Mutating an antibody Fv against a Bacteroidota response regulatory domain

The target, a response regulatory domain-containing protein from Bacteroidota (possibly one domain of it): MNMSSELKLENFNWSNKKILIAEDEDSNFRFLEMVLMRTSVKIFWAHDGIEAIKLAKLHNPDLILMDIKMPNMDGLEATREIKKFLPDVHIIAQTAFATENDEKLSFEAGCSDYLSKPIRAKKIIEVVSKYFE

The starting antibody Fv: VH: QVQLQESGPGLVKPSETLSLTCTVSGYSISNNAYWNWIRQPFGKGLEWMGYIIIGDLTNFNPSLKNRVTISRDTSKNQFSLKLSSVTAADTAVYYCARIKKYGKLDYWGQGTTVTVSS VL: DIQMTQSPSSLSASVGDRVTITCRASQDIYNYLNWYQQKPGKAPKLLIYYTDRLQSGVPSRFSGSGSGTDYTFTISSLQPEDIATYFCQQYKSGSTTFGGGTKLEIK

A model of the two together, with the target as the first chain:
Amino acid sequence: MNMSSELKLENFNWSNKKILIAEDEDSNFRFLEMVLMRTSVKIFWAHDGIEAIKLAKLHNPDLILMDIKMPNMDGLEATREIKKFLPDVHIIAQTAFATENDEKLSFEAGCSDYLSKPIRAKKIIEVVSKYFE
Amino acid sequence: QVQLQESGPGLVKPSETLSLTCTVSGYSISNNAYWNWIRQPFGKGLEWMGYIIIGDLTNFNPSLKNRVTISRDTSKNQFSLKLSSVTAADTAVYYCARIKKYGKLDYWGQGTTVTVSS
Amino acid sequence: DIQMTQSPSSLSASVGDRVTITCRASQDIYNYLNWYQQKPGKAPKLLIYYTDRLQSGVPSRFSGSGSGTDYTFTISSLQPEDIATYFCQQYKSGSTTFGGGTKLEIK
Repeated sequence: MNMSSELKLENFNWSNKKILIAEDEDSNFRFLEMVLMRTSVKIFWAHDGIEAIKLAKLHNPDLILMDIKMPNMDGLEATREIKKFLPDVHIIAQTAFATENDEKLSFEAGCSDYLSKPIRAKKIIEVVSKYFE
Repeated sequence: QVQLQESGPGLVKPSETLSLTCTVSGYSISNNAYWNWIRQPFGKGLEWMGYIIIGDLTNFNPSLKNRVTISRDTSKNQFSLKLSSVTAADTAVYYCARIKKYGKLDYWGQGTTVTVSS
Repeated sequence: DIQMTQSPSSLSASVGDRVTITCRASQDIYNYLNWYQQKPGKAPKLLIYYTDRLQSGVPSRFSGSGSGTDYTFTISSLQPEDIATYFCQQYKSGSTTFGGGTKLEIK
């Protein structure tokens, strides 16, 4: 498919939206934050799956970016738990391995979509915009 | 085991540039991490000066940003601090340190004392 | 920038005492706060991260709590080896900042 036109990152205004990012590596979180801040979205940071569950309850985010590999509780387990009390929340899985098995396990846990690392800024905006108006 | 070690001149004249190097062993500075410089005047608190990360992206303490440069040499596994136009107020112990997760400064150098004096 | 106000600046206590140190942030820092111990002539050592999590190898007499702008570090029963200066650190922003420090002495 031809990708000749570029998605303009700064054209989105999500100031009325909340995103929870579950990411245990500071540099990975700060990259995602940098990309998404240009949309004015409110961002919450969970450092592991247990924190992701707690912050989802606390803040009722519109969307969750969930790193599948995290310490203490993996992102798939966190996804299953969150879907019990926020069944309509969109959870986008992030993984370093873009295998068919990883994708299938993410959808089975309740994820709405999937991103393979390394994640490009343009791809983040493309995927998130599907679930925002 | 990750180890950090500061090196550089212990005495710098006023108005000159302070230059320090941090040598990292047991871990590649090309990996995802924040490589920080932090200083502490004697008997005083800690002041974060800035960091460098992969891609040579830097961030500096706003109170110092006009005077601070941080760079790295990946072939030597080193990162360096330059602080221009020093005064006696820049006399301090200087530390290098790493951040990887939870904002934790998890590995620190031993610190090196720099005195600014004529 | 996010300013961290730490109190008290110095403190004397007896072995066995409960010691409390506080940090107040100039804005909400969402529990993105760490605590360090620094002994004379040494680099700081991490004790508590993310407000209340104990770093591996740190004795359980050390603890942290708080939320929003107000954070507390506690030593439940002071030991002689706890003589040090203690610092909080916020990491809500990429430009991390420290509290001014609390010098702890034993009577």

The site combines an acidic stretch (Asp24, Glu25, Asp26), the helix running on through Ser27, Asn28 and Arg30, a strand bearing Lys42, Phe44 and Trp45, and nearby His47, Asp48 and Glu51. Target residues have no prefix, while H: and L: mark the antibody's heavy and light chains, each numbered sequentially. All structures and binding effects here are computed predictions, not measurements. Each variant is made from, and compared with, the template: the best design so far.

1. Is H:p.Tyr102Arg predicted to bind more weakly than the template, or more strongly? Far more weakly, by prediction. In CDR-H3, H:Tyr102 lies against His47, hydrogen-bonds to Asp48 and Glu51, and binds Asp26 through its backbone. Arginine might seem suited to these acids, but the variant cannot be placed reliably on the target. Losing the flat ring beside His47 may be the cost.

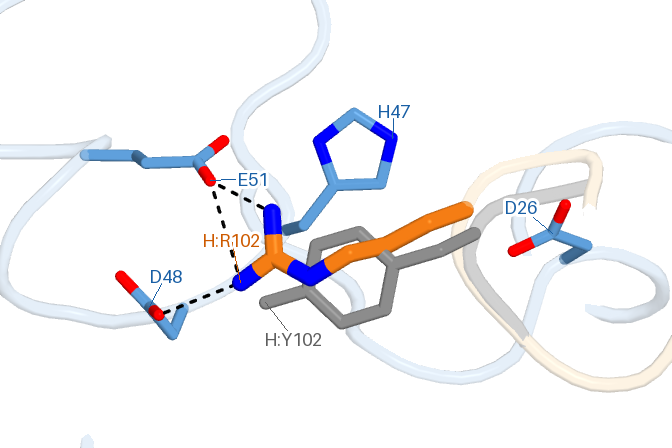
H:p.Tyr102Arg with Asp26, His47, Asp48 and Glu51; close-ups show the old side chain in gray, the new in orange and target residues in blue. Throughout, dashed lines are the polar contacts of just the one model drawn; the text counts only contacts that most of the models share.

2. Does H:p.Ile99Arg show enhanced predicted affinity over the template? No, greatly diminished. H:Ile99, at the base of CDR-H3, only grazes Asp26, and with arginine no dependable binding geometry emerges. A long, charged side chain may not fit here, even beside an acid.

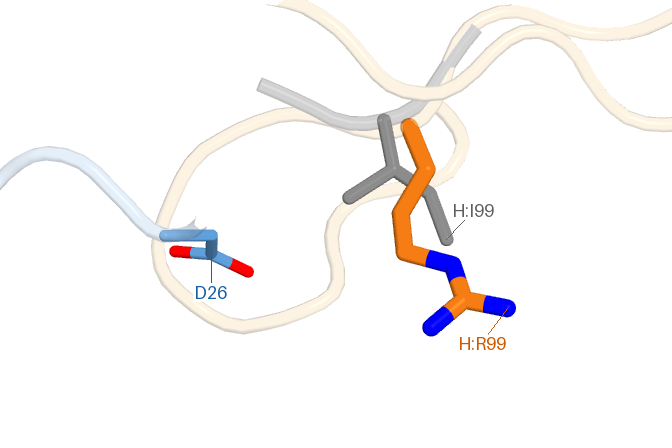
H:p.Ile99Arg near Asp26, with the variant laid onto the template's pose.

3. Is L:p.Tyr91Asp expected to make the Fv a weaker binder? Yes, much weaker. L:Tyr91 of CDR-L3 rests against Trp45 and His47, hydrogen-bonds to His47, and bonds to Arg30 through its backbone. The variant's placement is uncertain, but a short carboxylate is plausibly a poor substitute between aromatic rings.

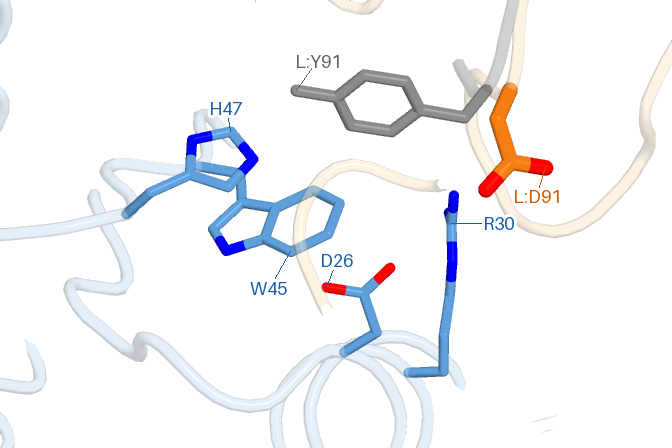
L:p.Tyr91Asp with Asp26, Arg30, Trp45 and His47, the variant superposed on the template's pose.

4. How does H:p.Ile99Val compare with the template? It probably outperforms it, and becomes the new template. Valine, one carbon smaller, sits against Asp26 where isoleucine only brushed it. Elsewhere H:Leu57 gains contact with Met34, while the H:Tyr102 hydrogen bond to Glu51 and the L:Arg53 salt bridge to Asp48 disappear. Together with the arginine result, this suggests that a compact side chain lets the loop settle against Asp26.

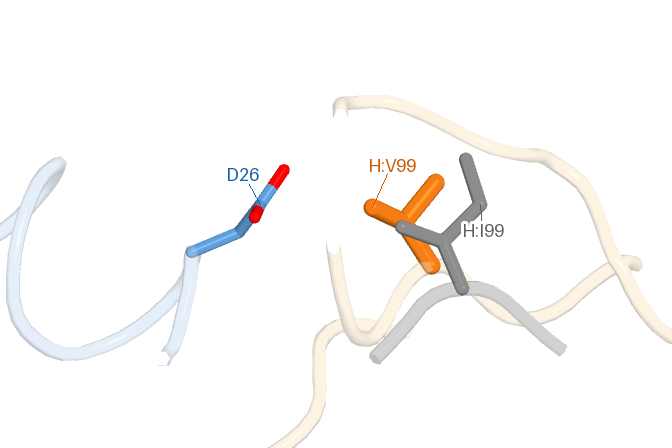
H:p.Ile99Val beside Asp26.

5. With H:Val99 in place, is H:p.Tyr102Arg expected to bind more weakly or more strongly? More weakly, most likely. Arginine keeps the tyrosine's backbone bond to Asp26 and contact with His47, adding a hydrogen bond to His47 and salt bridges to Asp48 and Glu51. However, L:Tyr50 loses its contact with His47 and L:Tyr91 its hydrogen bond to it. The new charge pairs apparently do not repay that disturbance.

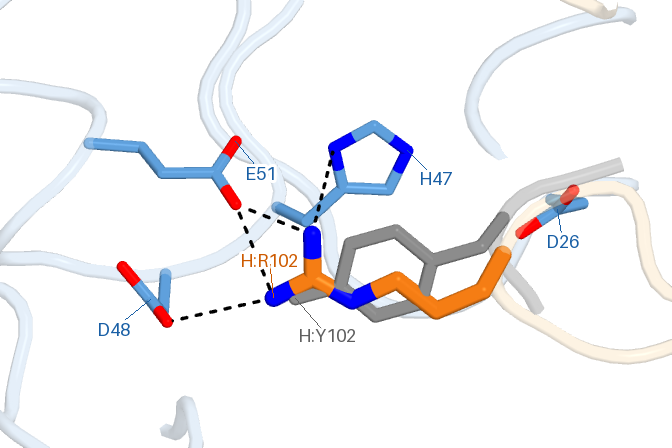
H:p.Tyr102Arg on the H:Val99 template, with Asp26, His47, Asp48 and Glu51.

6. Does H:p.Leu57Phe enhance predicted affinity? No, it is comparable, so the template stays. In CDR-H2, leucine touches Met3 and Met34, whereas phenylalanine touches Phe31 and Met34. One hydrophobic contact seems to replace another without net benefit.

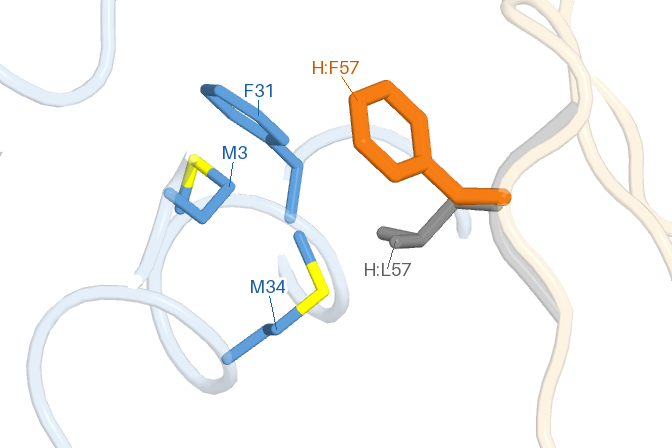
H:p.Leu57Phe with Met3, Phe31 and Met34.

7. Is H:p.Leu57Ala expected to weaken the binder? No, predicted binding is about unchanged, and leucine is kept. Alanine gives up Met3 and Met34 and makes no lasting target contact. Since neither enlarging nor trimming the side chain matters much, this hydrophobic patch probably contributes little.

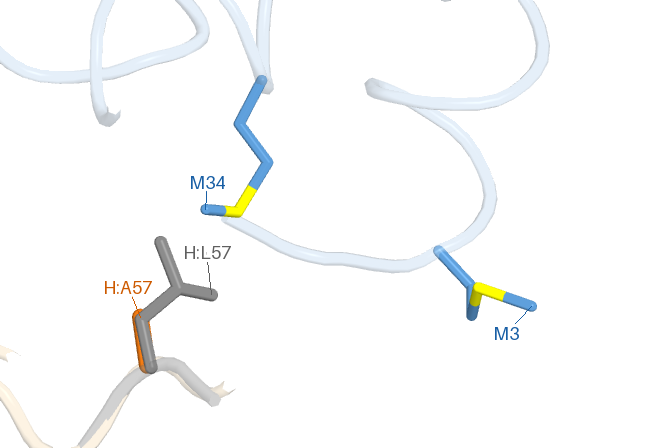
H:p.Leu57Ala with Met3 and Met34.

8. How does H:p.Tyr34His fare against the template? It probably does better, and is carried forward as the template. In CDR-H1, histidine keeps the tyrosine's contacts with Asp26, Ser27 and Arg30 and adds a hydrogen bond to the Ser27 backbone. H:Asn32 gains hydrogen bonds to Ser27 and Asn28, and H:Lys101 comes against Asp24, though H:Leu57 leaves Met34. The smaller polar ring may allow a closer approach to the start of the helix.

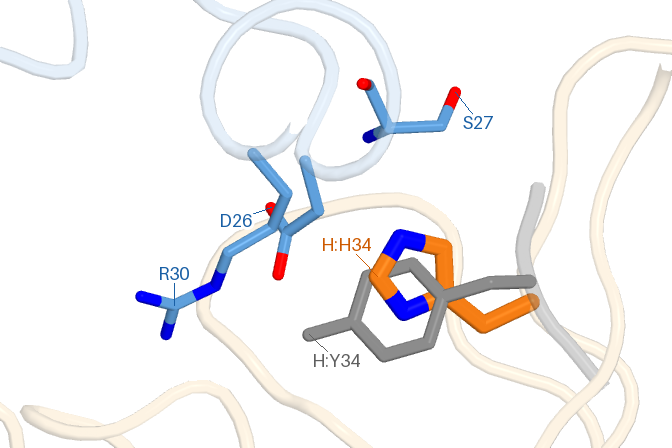
H:p.Tyr34His with Asp26, Ser27 and Arg30.

9. Is H:p.Asn59Leu predicted to bind more weakly than the template, or more strongly? Probably neither; the two are roughly equal, and the template stays. Neither asparagine nor leucine at this CDR-H2 position holds a contact with the target, so the added hydrophobic surface seems to have no partner.

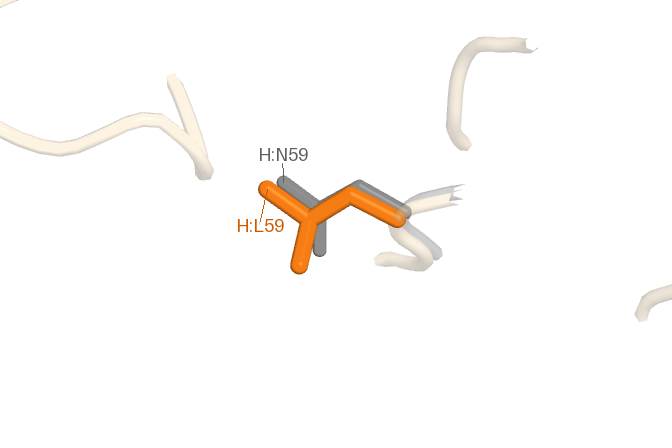
H:p.Asn59Leu, with no target residue close enough to draw.

10. With H:His34 also present, does H:p.Tyr102Arg enhance predicted affinity? No, it is sharply diminished. Arginine retains the Asp26 backbone bond and His47 contact and again forms salt bridges with Asp48 and Glu51, while H:Asn32 loses its hydrogen bond to Ser27. These contacts do not explain so large a drop, but tyrosine is preferred on every template tried, perhaps for its rigid ring.

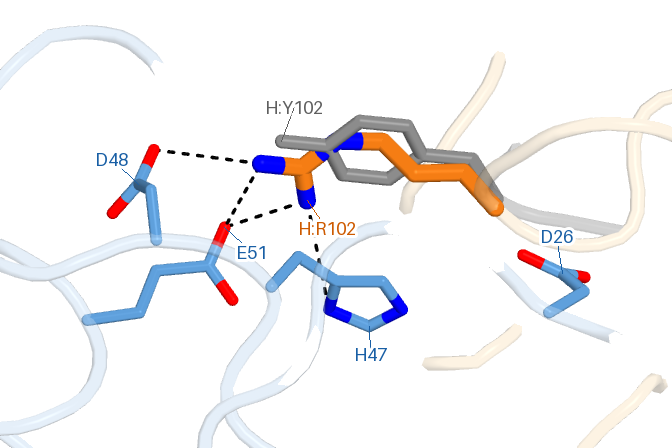
H:p.Tyr102Arg on the H:His34 template, with Asp26, His47, Asp48 and Glu51.

11. Is L:p.Ser93Pro predicted to weaken binding? Yes, it is weaker. The backbone of L:Ser93 in CDR-L3 hydrogen-bonds to Arg30; proline drops that bond and leans on Phe29. The pose shifts: H:Ala33 gains a backbone bond to Ser27, H:Tyr51 meets Arg30 and H:Ile53 meets Phe31, but H:His34 loses its hold on Ser27 and L:Tyr30 its hydrogen bond to Lys42. Proline's constrained backbone may reshape the loop at the expense of more useful contacts.

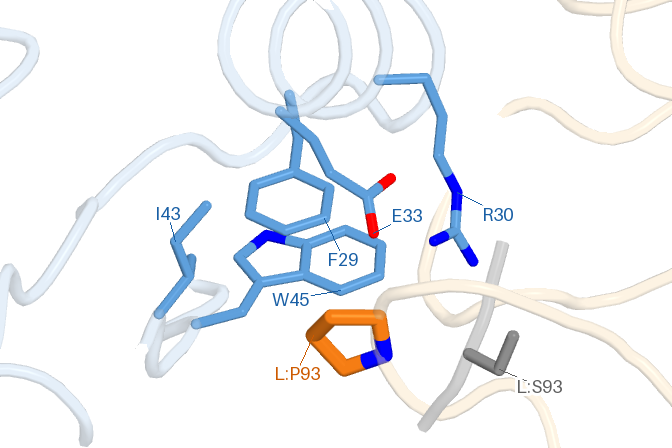
L:p.Ser93Pro with Phe29, Arg30, Glu33, Ile43 and Trp45, the old binder laid onto the new pose.

12. How does L:p.Tyr91Asn compare with the template? It probably falls far short. As with aspartate, no trustworthy pose replaces the one in which tyrosine engages Arg30, Trp45 and His47. Asparagine is neutral, so charge alone is unlikely to explain the earlier loss; both side chains are probably too short to span Trp45 and His47.

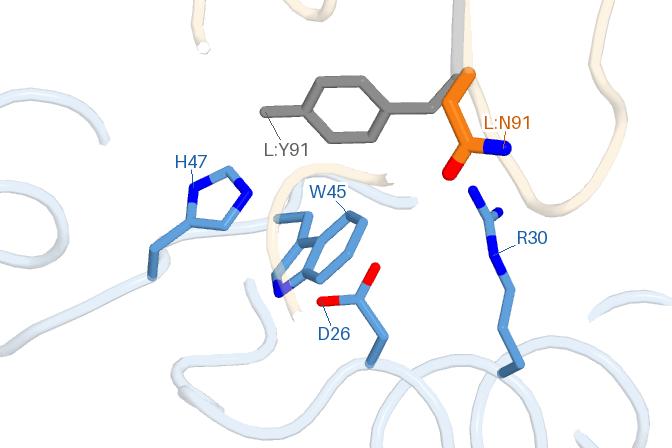
L:p.Tyr91Asn with Asp26, Arg30, Trp45 and His47, the variant superposed on the template's pose.

13. Is H:p.His34Glu expected to bind more weakly or more strongly? Probably about equally, so histidine stays. Glutamate still touches Ser27 and forms a salt bridge with Arg30, but loses the bond to the Ser27 backbone and puts a negative charge near Asp26. H:Ala33 gains a backbone bond to Ser27, H:Tyr51 meets Met34 and H:Ile53 meets Phe31, while the H:Asn32 bond to Ser27 and the L:Arg53 salt bridge to Glu51 vanish. Gains and losses appear to cancel.

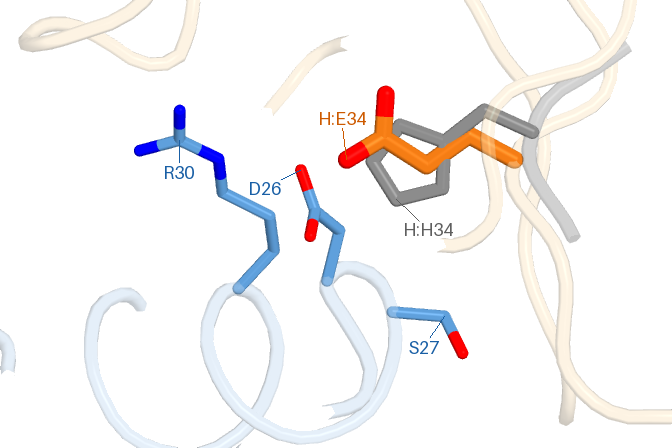
H:p.His34Glu with Asp26, Ser27 and Arg30.

14. Does L:p.Arg53Trp show enhanced predicted affinity? No, it is greatly reduced. L:Arg53 of CDR-L2 forms a salt bridge with Glu51, whereas tryptophan only skims Asp48; H:Asn32 also loses its bond to Ser27. A bulky neutral ring seems ill suited to this acidic edge. The salt bridge may not be the whole reason, since H:p.His34Glu loses it without a net penalty.

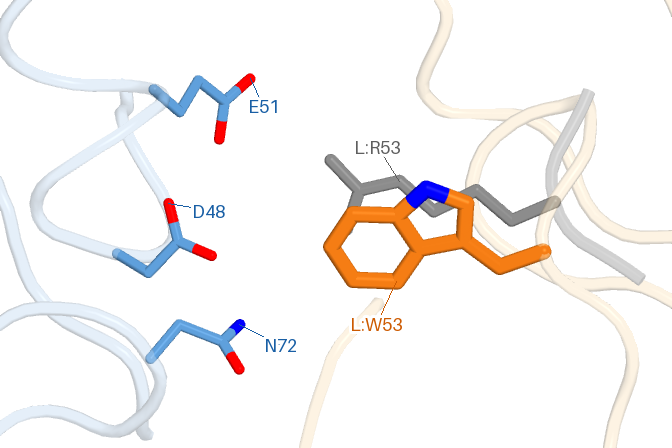
L:p.Arg53Trp with Asp48, Glu51 and Asn72.

15. Is L:p.Ser95Pro predicted to make the Fv a weaker binder? Yes, weaker. Neither serine nor proline here keeps contact with the target, yet nearby L:Ser93 loses its backbone bond to Arg30. The effect is probably indirect, through the shape of CDR-L3, and the same bond is lost with proline at L:93.

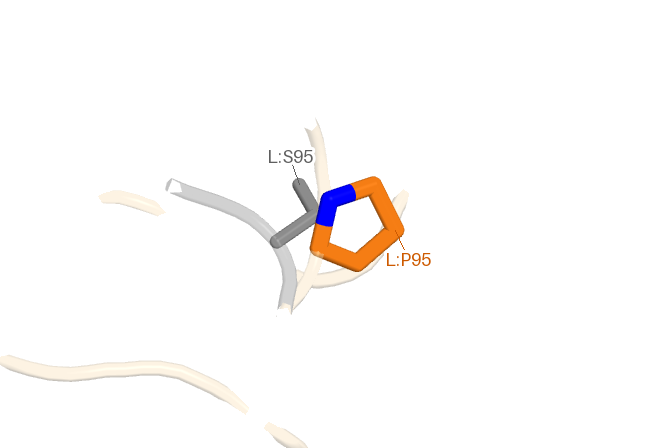
L:p.Ser95Pro, with no target residue near enough to show.

16. How does L:p.Tyr91Phe measure up to the template? It probably underperforms it by a wide margin. Phenylalanine keeps the backbone bond to Arg30 and the contact with Trp45, but neither touches nor hydrogen-bonds to His47. Only the hydroxyl is removed, so the position appears to need both the ring and its polar tip.

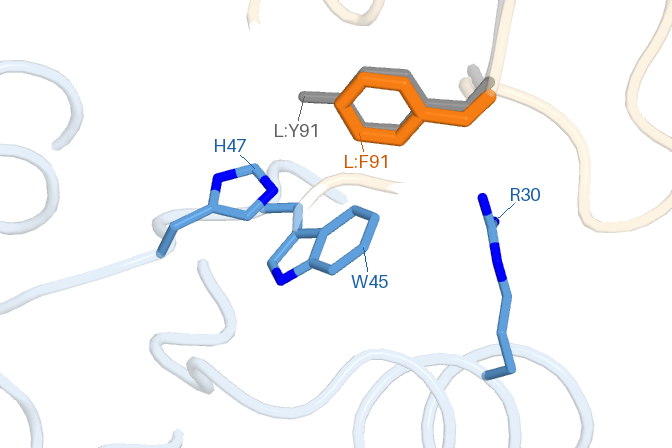
L:p.Tyr91Phe with Arg30, Trp45 and His47.

The best design overall carries H:p.Tyr34His/p.Ile99Val. It is predicted to bind far better than the starting Fv, with moderate confidence in the modelled interface.

Its sequence: VH: QVQLQESGPGLVKPSETLSLTCTVSGYSISNNAHWNWIRQPFGKGLEWMGYIIIGDLTNFNPSLKNRVTISRDTSKNQFSLKLSSVTAADTAVYYCARVKKYGKLDYWGQGTTVTVSS VL: DIQMTQSPSSLSASVGDRVTITCRASQDIYNYLNWYQQKPGKAPKLLIYYTDRLQSGVPSRFSGSGSGTDYTFTISSLQPEDIATYFCQQYKSGSTTFGGGTKLEIK

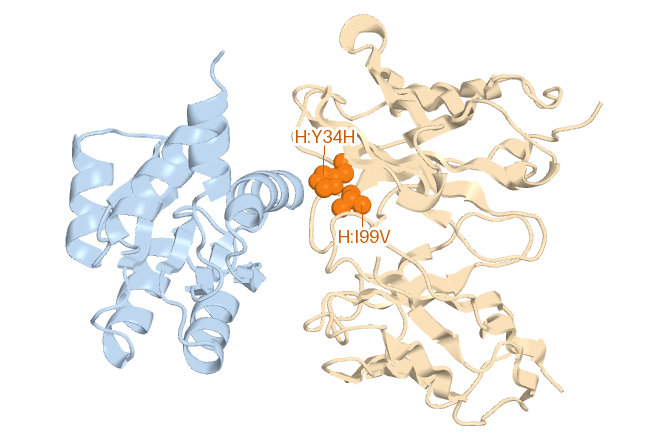
The final complex, with the target in pale blue, the binder in pale orange and the side chains that differ from the start as orange spheres.

For this target, the predictions favor tyrosines around Trp45 and His47. L:Tyr91 with its hydroxyl and H:Tyr102 both outperform every replacement tried, and L:Tyr32 and L:Tyr50, though not mutated, join them there. At the acidic stretch, H:Lys100 and H:Lys101 pair with Glu25 and Asp24, and the CDR-H3 backbone binds Asp26. Here the predictions favor compact valine at H:99 and a polar side chain smaller than tyrosine at H:34, where histidine and glutamate perform similarly. They also favor keeping L:Arg53 opposite Glu51 and the CDR-L3 backbone from L:91 to L:93 bonded to Arg30.

The changes they disfavor are arginine at H:99 or H:102, however inviting the nearby acids look, tryptophan at L:53, and proline at L:93 or L:95. The mutations tried at H:57 and H:59 make little predicted difference.